Designing an antibody Fv against a protein arginine phosphatase

The target is the low molecular weight protein arginine phosphatase of Clostridioides mangenotii: MLNLNILVVCTGNTCRSPMAERLLKEAIKDSGKNIKNYNVYSAGLSTANGMKASGNSIQILKENNIDLSDHNSTELTENLLNKSDLVLTMTRTHKNFLVEALPNCANKVYTFRGFAELGERDISDPFGGDLEIYRNTYNEIKESVDKIVEKI

The starting Fv, with heavy (HC) and light (LC) chains each numbered sequentially: VH: EVQLVQSGAEVKKPGSSVKVSCKASGGSFKIYFYSWVRQAPGQGLEWMGGIILIKGTLNYAQKFQGRVTITADESTSTAYMELSSLRSEDTAVYYCARDSLSDLRSLKDIVSWGQGTLVTVSS VL: NFMLTQPHSVSESPGKTVTISCTRSSGSIGGYLMYWYQQRPGSAPTTVIYRNNKRPSGVPDRFSGSIDSSSNSASLTISGLKTEDEADYYCQSFDNHLYYQVFGGGTKLTVL

Backbone model:
């Protein structure tokens, strides 16, 4: 039985991709799919290991009964990328960076919204914004997640 | 190993402009962040601005807004910094630096520095 | 806008440990990436710590970097101090979202 390894990527792995990772995990559980067939994780293109999630990301997910307070950022490595079957990036720039750095990954890298068939617009970067800006980004991610689960 | 090779020293008159080049070897030019950093005699390091082509990002330090222009030419793997309306306090060594921003290509030297370009502004 | 404040100078004897601080004036230091550079007289800077606590190839493991959120500061620690460590040291904050950098004022390390 083949497990599907899904990697979610943003810049820092502190604002967007931690929310997307957990929302995707929850949506898979809620869909009736067998969660044991999926491994979902996230990483940052330009970050340090062990950074905490943004306070606003933690708060938004807490409002939705998801505890993100123990999140630690992960630097994206070539090994992690190679073991992933599907790579979902928050933005087109993230996708373009990955394909330029490692061209062999091109056929498994999609933008988050693009894979959801919601167009190629980026998931908005809430960095530096207030809770309401983070909530807007959360809603963009949630809409995409619901569509992504239908395809996997 | 990446090498960043900068253009040679220049002597300039006040009011003129200088354009310093930084030729990079190794790796895909457009995925790196290229910074320009200067150091006046006896002073510390001062960030002037930077560029990353794949993201389309170009930022300048506020102090240099309106006088500095940073460009890059992917076909020659060369970054440029032009400083206009030169004054005597612009006398400094000008460095380019390259940051890969990520360990994806290598776990080795992530930030590389050019050898520096002395620009002397004198009347 | 923010500043990174370093002590102007520090000194210590060979074999001992020195710590150079870098304090951020505003914004949480844990939300950004810290770099450390060594510069010997007449030379270009070289990187000794990147992304908070990582060492480039060739940098001895006696160099280490750390972040202290409670004091909003970063530290460069050099153990087993050698005379060749005498140099200027600069911290730098990198905003990986806006691609924006700020340098500290630099610290002169003297090895007596």
């Amino acid at each position: 039985m083949l497990n599907l390894n899904i990697l979610v990527v943003c810049t820092g792995n502190t604002c967007r991709s931690p929310m997307a990772e957990r929302l995707l995990k929850e949506a898979i559980k809620d869909s009736g799919k067998n969660i044991k067939n999926y491994n979902v994780y996230s990483a940052g293109l330009s970050t340090a290991n062990g950074m905490k999630a943004s306070g606003n990301s933690i708060q938004i997910l807490k409002e939705n009964n998801i505890d993100l307070s123990d999140h630690n950022s992960t630097e994206l490595t070539e090994n992690l990328l190679n073991k992933s079957d599907l790579v979902l990036t928050m933005t087109r720039t993230h996708k373009n960076f990955l394909v330029e750095a490692l061209p062999n990954c091109a056929n498994k890298v999609y933008t988050f919204r693009g894979f959801a068939e919601l167009g190629e617009r980026d998931i908005s970067d809430p960095f530096g914004g207030d809770l309401e800006i983070y909530r807007n980004t959360y809603n963009e991610i949630k809409e995409s997640v619901d569509k992504i689960v239908e395809k996997i | 190993e990446v090498q960043l090779v900068q253009s040679g020293a220049e002597v300039k008159k006040p009011g003129s402009s200088v354009k310093v080049s930084c030729k990079a070897s190794g790796g895909s030019f457009k995925i790196y962040f290229y910074s320009w950093v200067r150091q006046a005699p006896g002073q510390g390091l001062e960030w002037m601005g930077g560029i990353i082509l794949i993201k389309g990002t170009l930022n300048y330090a506020q102090k240099f807004q309106g006088r500095v222009t940073i460009t890059a030419d992917e076909s020659t793997s060369t970054a440029y910094m032009e400083l206009s309306s030169l004054r005597s306090e612009d006398t400094a060594v000008y460095y380019c630096a390259r940051d890969s921003l990520s360990d994806l290509r290598s776990l080795k030297d992530i930030v590389s520095w050019g050898q520096g370009t002395l620009v002397t502004v004198s009347s | 806008n923010f500043m990174l404040t370093q002590p102007h100078s520090v000194s210590e004897s060979p074999g001992k440990t020195v710590t150079i601080s870098c304090t951020r004036s505003s914004g949480s230091i844990g939300g950004y990436l810290m770099y450390w550079y060594q510069q010997r007289p007449g030379s270009a800077p070289t990187t000794v710590i990147y992304r908070n606590n990582k060492r480039p190839s060739g940098v001895p493991d006696r160099f280490s970097g750390s972040i202290d959120s409670s004091s909003n500061s970063a530290s460069l620690t050099i153990s087993g101090l050698k005379t060749e460590d005498e140099a200027d040291y600069y911290c730098q904050s990198f905003d990986n979202h806006l691609y924006y950098q700020v340098f500290g004022g630099g610290t002169k390390l003297t090895v007596l």

All structures and binding outcomes here are computed predictions, and none has been measured.

1. HC Leu104Arg/LC Gly31Ile is predicted to be strongly unfavorable for binding. In the starting design, HC Leu104 rests against target Leu76, Thr77 and Leu102, while LC Gly31 grazes target Met51 and Phe127. The variant yields no reliable bound structure. Burying a charge among leucines is plausibly costly, though either swap could be responsible.

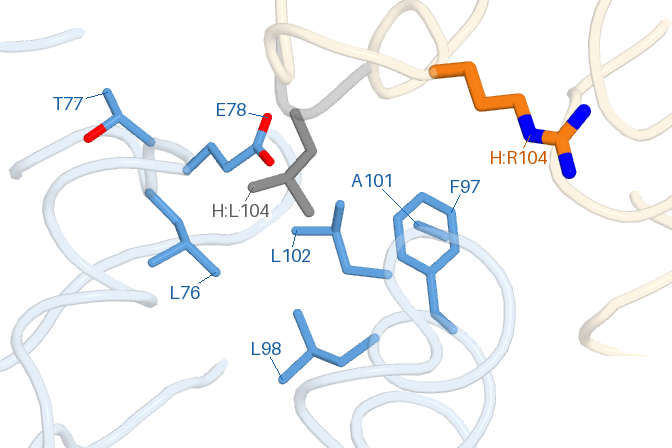
HC Leu104Arg, overlaid on the earlier pose, with the old side chain gray, the new one orange, and target residues including Leu76, Thr77 and Leu102 blue. Here and below, any dashes link polar atoms that lie close in one sampled model; the text counts only contacts that most of the models share.

2. Following HC Ser100Glu/LC Asn52Ser, predicted binding is greatly reduced. The original residues only brush target Phe97 and Ala48, respectively. Glutamate may sit poorly beside an aromatic ring, but the variant cannot be placed with confidence, so the cause stays open.

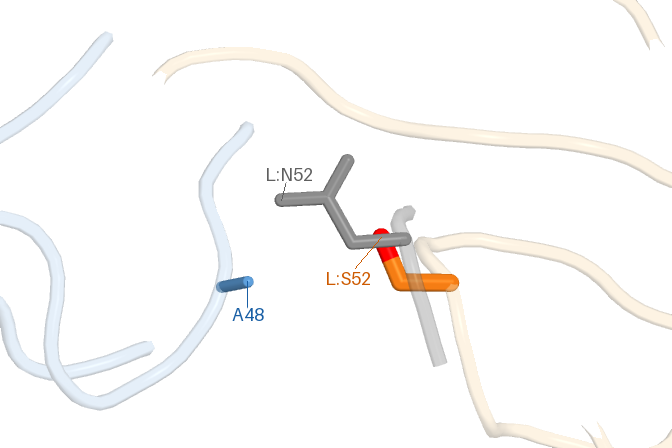
LC Asn52Ser beside target Ala48.

3. Carrying HC Ile54Tyr/HC Arg105Ile, the Fv is predicted to bind more weakly than the best design so far. HC 54 keeps target Phe97 but trades Asn96 for Thr93, and HC 105 moves from target Ala101 to Phe97. HC Lys30 also loses its salt bridge to target Glu100, perhaps because the bulkier tyrosine displaces neighboring loops.

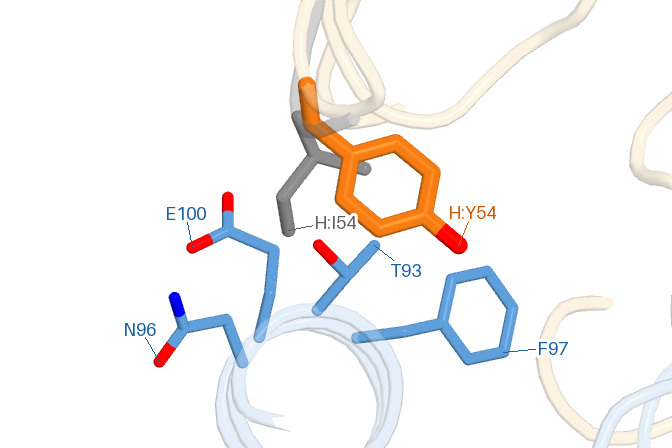
HC Ile54Tyr with target Thr93, Asn96, Phe97 and Glu100.

4. The HC Lys30Tyr/LC Phe94Leu variant's modelled grip is looser than before. Tyrosine still lies against target Glu100 but cannot replace lysine's salt bridge. LC 94 gives up a faint contact with target Ser46, and LC Arg51 loses its bonds to target Thr47 and Glu75. Lost charge pairing is a likely contributor.

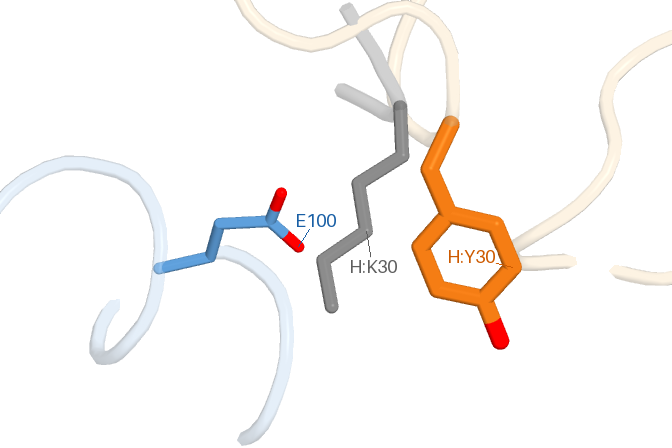
HC Lys30Tyr beside target Glu100.

5. The HC Arg105Ile/LC Tyr32Met variant's predicted engagement remains about steady. HC 105 again exchanges target Ala101 for Phe97, and methionine drops the tyrosine's packing against target Phe127. Either the old contacts are dispensable or the new hydrophobic one offsets them. The starting design is kept.

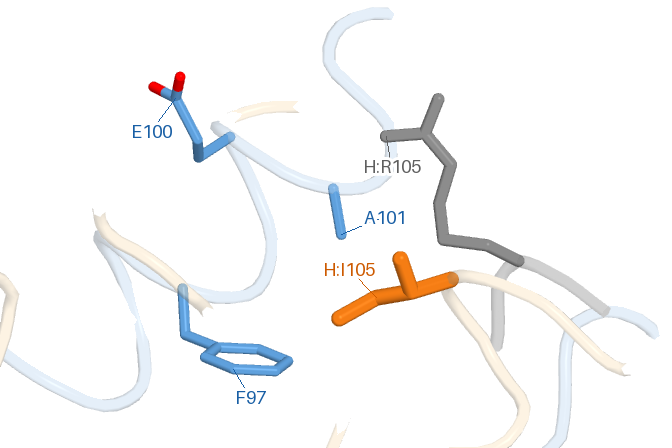
HC Arg105Ile with target Phe97, Glu100 and Ala101.

6. HC Ser102Thr/LC Asn96Tyr is computed to be roughly neutral for binding. Serine and asparagine hydrogen-bond to the target backbone at Leu45 and Ser46, respectively. Threonine instead leans on target Phe97, while tyrosine covers target Thr11, Gly12 and Met51 and hydrogen-bonds to Thr14. Gains seem to balance losses, and neither swap is kept.

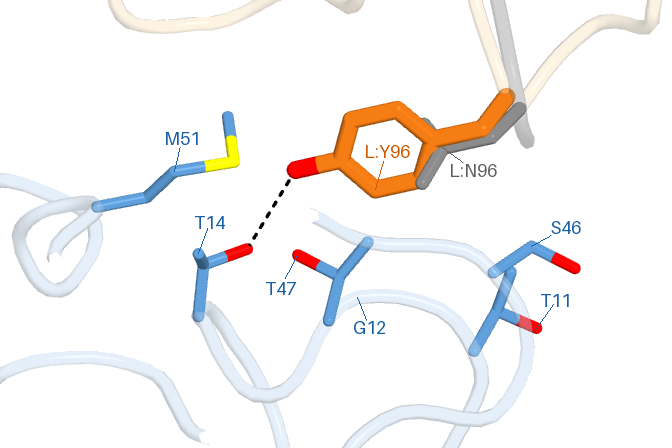
LC Asn96Tyr with target Thr11, Gly12, Thr14, Ser46 and Met51.

7. Following HC Ser102Lys/HC Arg105Ser, predicted binding is sharply reduced. The original serine bonds to the backbone of target Leu45, and the arginine lies against target Ala101. No dependable complex emerges for the variant, so a poor fit of long, charged lysine in serine's place is only a guess.

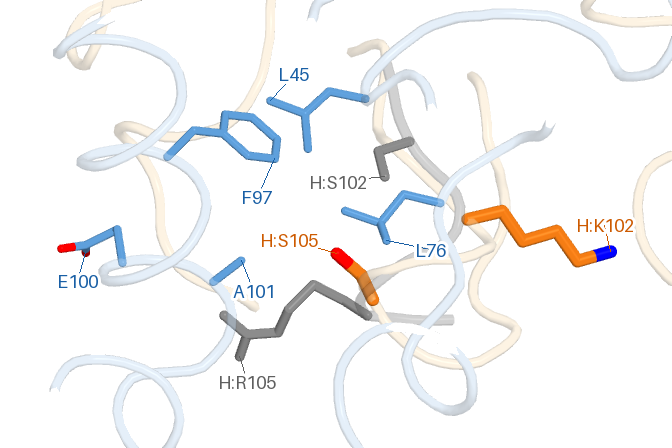
HC Ser102Lys/HC Arg105Ser, overlaid on the earlier pose, with target Leu45, Phe97 and Ala101.

8. Carrying LC Lys54Arg/LC Asp95Arg, the Fv is expected to be a much weaker binder. LC 54 retains its salt bridge to target Glu75, and LC 95 loses only a glancing contact with target Phe127. Elsewhere, LC Arg51 loses its hydrogen bond to target Thr47, and packing is both gained and lost. These shifts do not readily explain so large a drop.

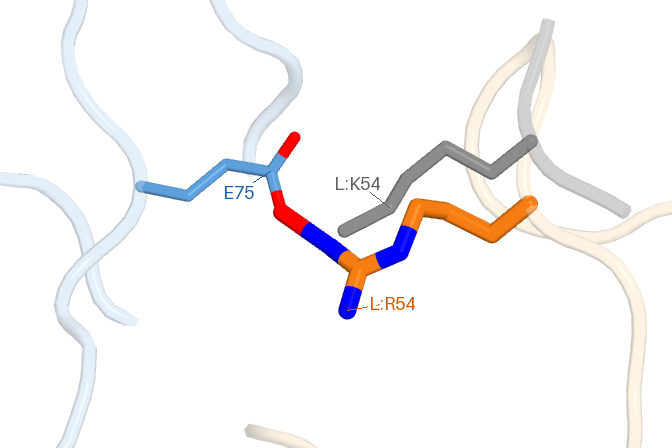
LC Lys54Arg beside target Glu75.

9. The HC Ile54Val/HC Gly56Glu variant's predicted grip is tighter than before. Valine preserves the packing against target Asn96 and Phe97. Where glycine has no lasting contact, glutamate forms a salt bridge with target Arg92 and rests on Thr93. The new charge pair is the likelier cause, although neither swap is tested alone. This becomes the best design so far.

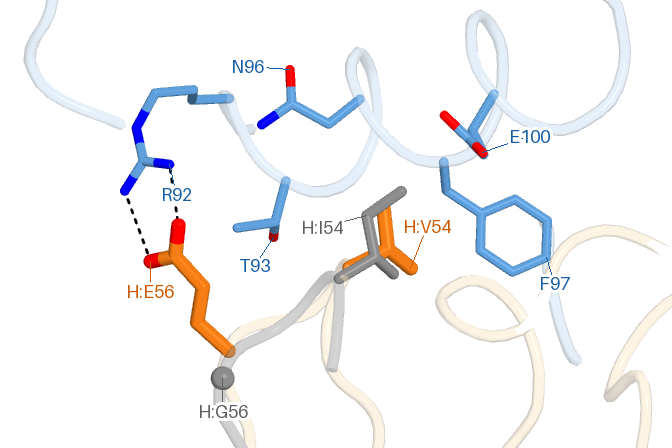
HC Ile54Val/HC Gly56Glu with target Arg92, Thr93, Asn96 and Phe97.

10. With HC Lys30Arg/LC Gly31Tyr, engagement is predicted to intensify. In variant 9, HC Lys30 merely lies against target Glu100. Arginine restores a salt bridge there, perhaps through its longer reach, and HC Val54 gains contact with that glutamate as HC Ser28 lets go. LC Tyr31, like the glycine, only skims the target. Both swaps carry forward.

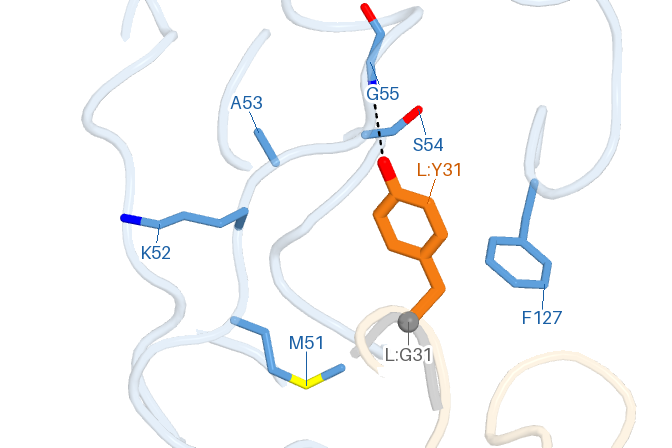
LC Gly31Tyr with target Met51, Gly55 and Phe127.

11. HC Lys55Leu/LC Tyr31Asn is predicted to be favorable for binding. Leucine meets target Thr93 and Phe97 just as lysine does, and an uncharged side chain plausibly suits that aromatic surface better. LC 31 stays peripheral, but LC His97 gains packing with target Thr11 and LC Tyr99 with target Phe127, while LC Arg51 loses its bond to target Thr47. Both swaps join the best design so far.

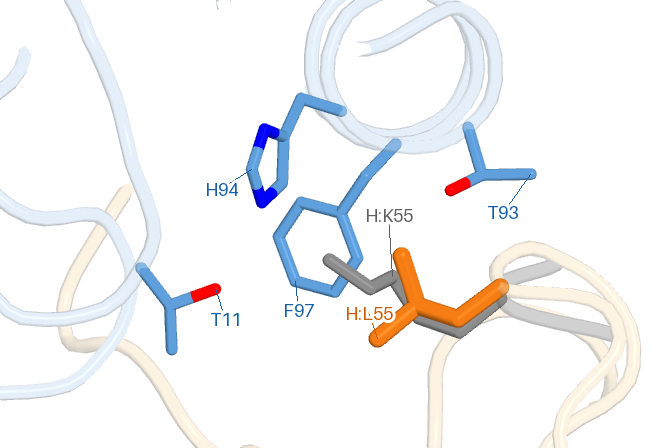
HC Lys55Leu with target Thr93, His94 and Phe97.

12. Following HC Arg30Ile/HC Glu56Lys, modelled binding falls far below that of variant 11. Isoleucine touches target Glu100 without pairing with its charge. Lysine forfeits the salt bridge to target Arg92, brings a like charge to that region and scarcely reaches Thr93. Losing both bridges probably explains much of the drop.

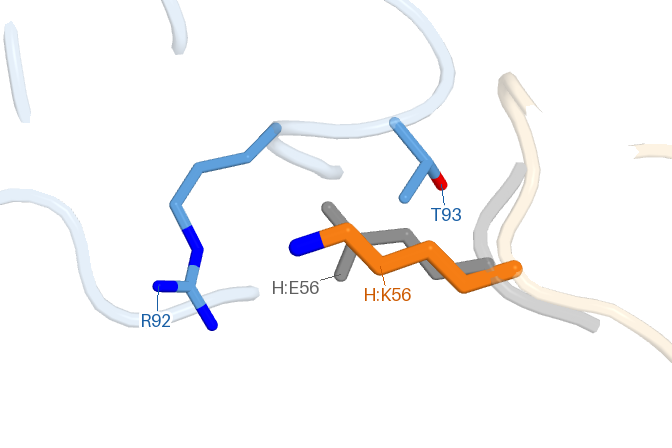
HC Glu56Lys with target Arg92 and Thr93.

13. Carrying LC Gly30Lys/LC His97Val, the Fv is predicted to bind more weakly than the best design so far. LC 30 only brushes target Met51 either way. Valine keeps histidine's contact with target Phe127 but loses Thr11 and the hydrogen bond to Asp125, which suggests a donor is useful here. LC Tyr32 and LC Tyr99 also leave target Phe127 as LC Leu98 moves in.

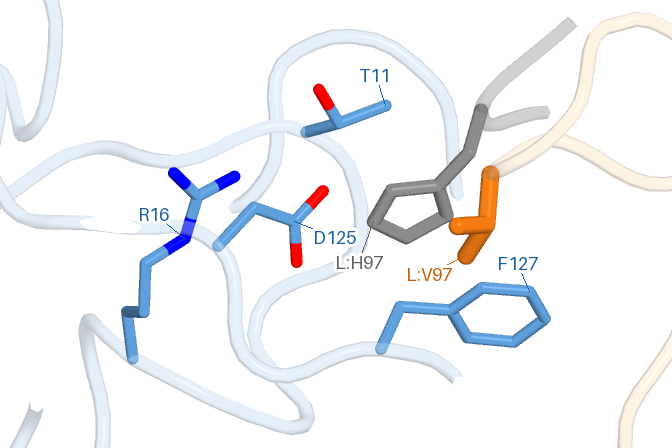
LC His97Val with target Thr11, Asp125 and Phe127.

14. The HC Ser102Gly/LC Tyr32Asn variant's computed grip is looser than before. Glycine still bonds to target Leu45, backbone to backbone, but lacks serine's packing against Phe97. Asparagine gives up the tyrosine's hold on target Phe127 and just grazes Met51. Since variant 5 tolerates losing that tyrosine, a more flexible HC loop may share the blame.

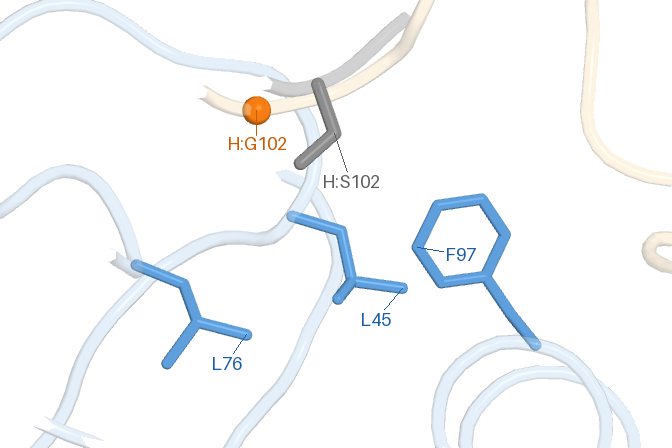
HC Ser102Gly with target Leu45, Leu76 and Phe97.

15. With HC Ser102Tyr/LC Arg51Asn, predicted engagement fades markedly. Tyrosine spreads across target Leu45, Leu76 and Phe97 but sacrifices serine's hydrogen bond to the Leu45 backbone. LC 51 loses a marginal contact with target Glu75. HC Arg105, LC Leu33 and LC His97 all shed packing, so the large ring may be nudging the partners apart.

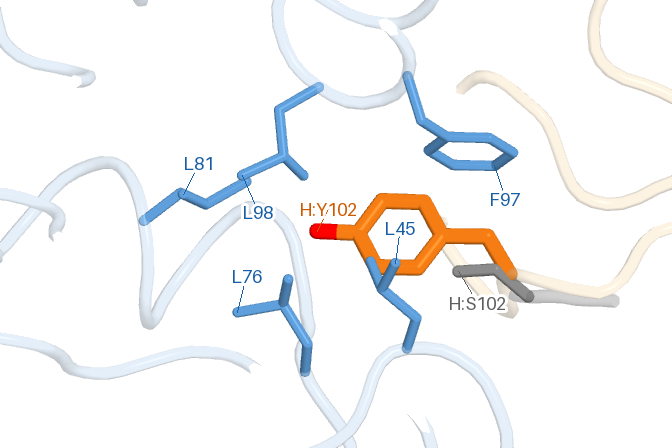
HC Ser102Tyr with target Leu45, Leu76 and Phe97.

16. HC Arg105His/LC His97Arg is predicted to be about neutral for binding. HC 105 comes away from target Ala101 and Leu102. LC 97 leaves target Thr11, keeps Phe127 and turns its hydrogen bond with Asp125 into a salt bridge. The effects may cancel, and neither swap is kept.

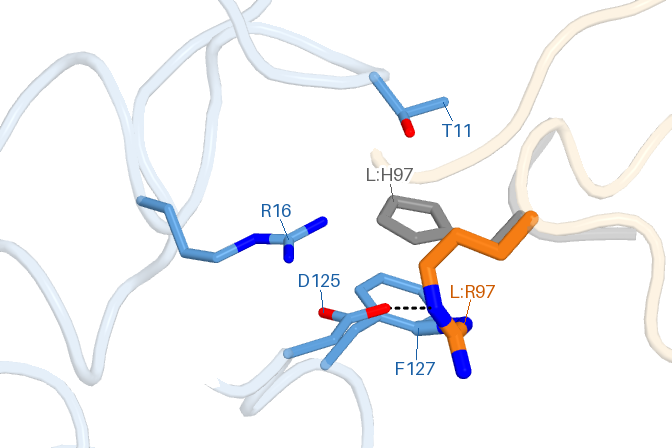
LC His97Arg with target Thr11, Asp125 and Phe127.

The best design overall is variant 11, which has a confidently modelled interface and is predicted to bind far better than the start. It carries HC Lys30Arg/HC Ile54Val/HC Lys55Leu/HC Gly56Glu/LC Gly31Asn.

Its sequence is: VH: EVQLVQSGAEVKKPGSSVKVSCKASGGSFRIYFYSWVRQAPGQGLEWMGGIILVLETLNYAQKFQGRVTITADESTSTAYMELSSLRSEDTAVYYCARDSLSDLRSLKDIVSWGQGTLVTVSS VL: NFMLTQPHSVSESPGKTVTISCTRSSGSIGNYLMYWYQQRPGSAPTTVIYRNNKRPSGVPDRFSGSIDSSSNSASLTISGLKTEDEADYYCQSFDNHLYYQVFGGGTKLTVL

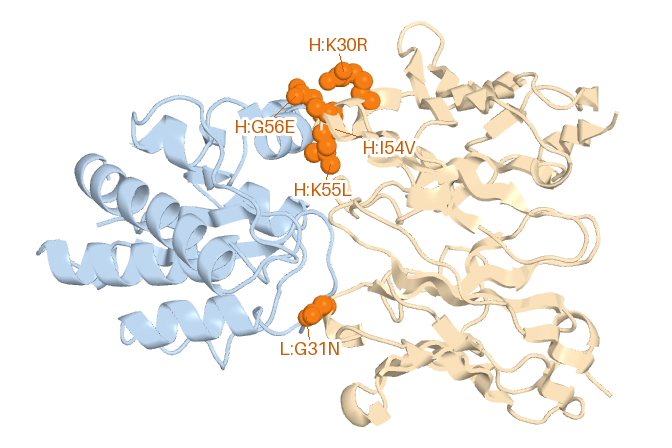
The whole final complex, with the target pale blue, the binder pale orange and side chains that differ from the start as orange spheres.

What this target wants has to be inferred from paired swaps. Along the target helix from Arg92 to Ala101, the predictions favor a hydrophobic center flanked by complementary charges. HC Val54 and HC Leu55 cover target Phe97, with acidic HC 56 facing target Arg92 and basic HC 30 facing target Glu100.

They also favor a small serine or threonine at HC 102 and a hydrophobic HC Leu104 against target Leu76 and Leu102. A hydrogen-bond donor such as histidine or arginine at LC 97 suits target Asp125, while LC Tyr32 and LC Tyr99 supply aromatic packing around target Phe127 and LC Lys54 pairs with target Glu75. HC 105 and LC 96 appear more forgiving.

The predictions disfavor designs that remove or reverse the charges at HC 30 and HC 56, put a charge at HC 100, HC 102 or HC 104, place tyrosine at HC 54 or HC 102, or trim HC 102 to glycine.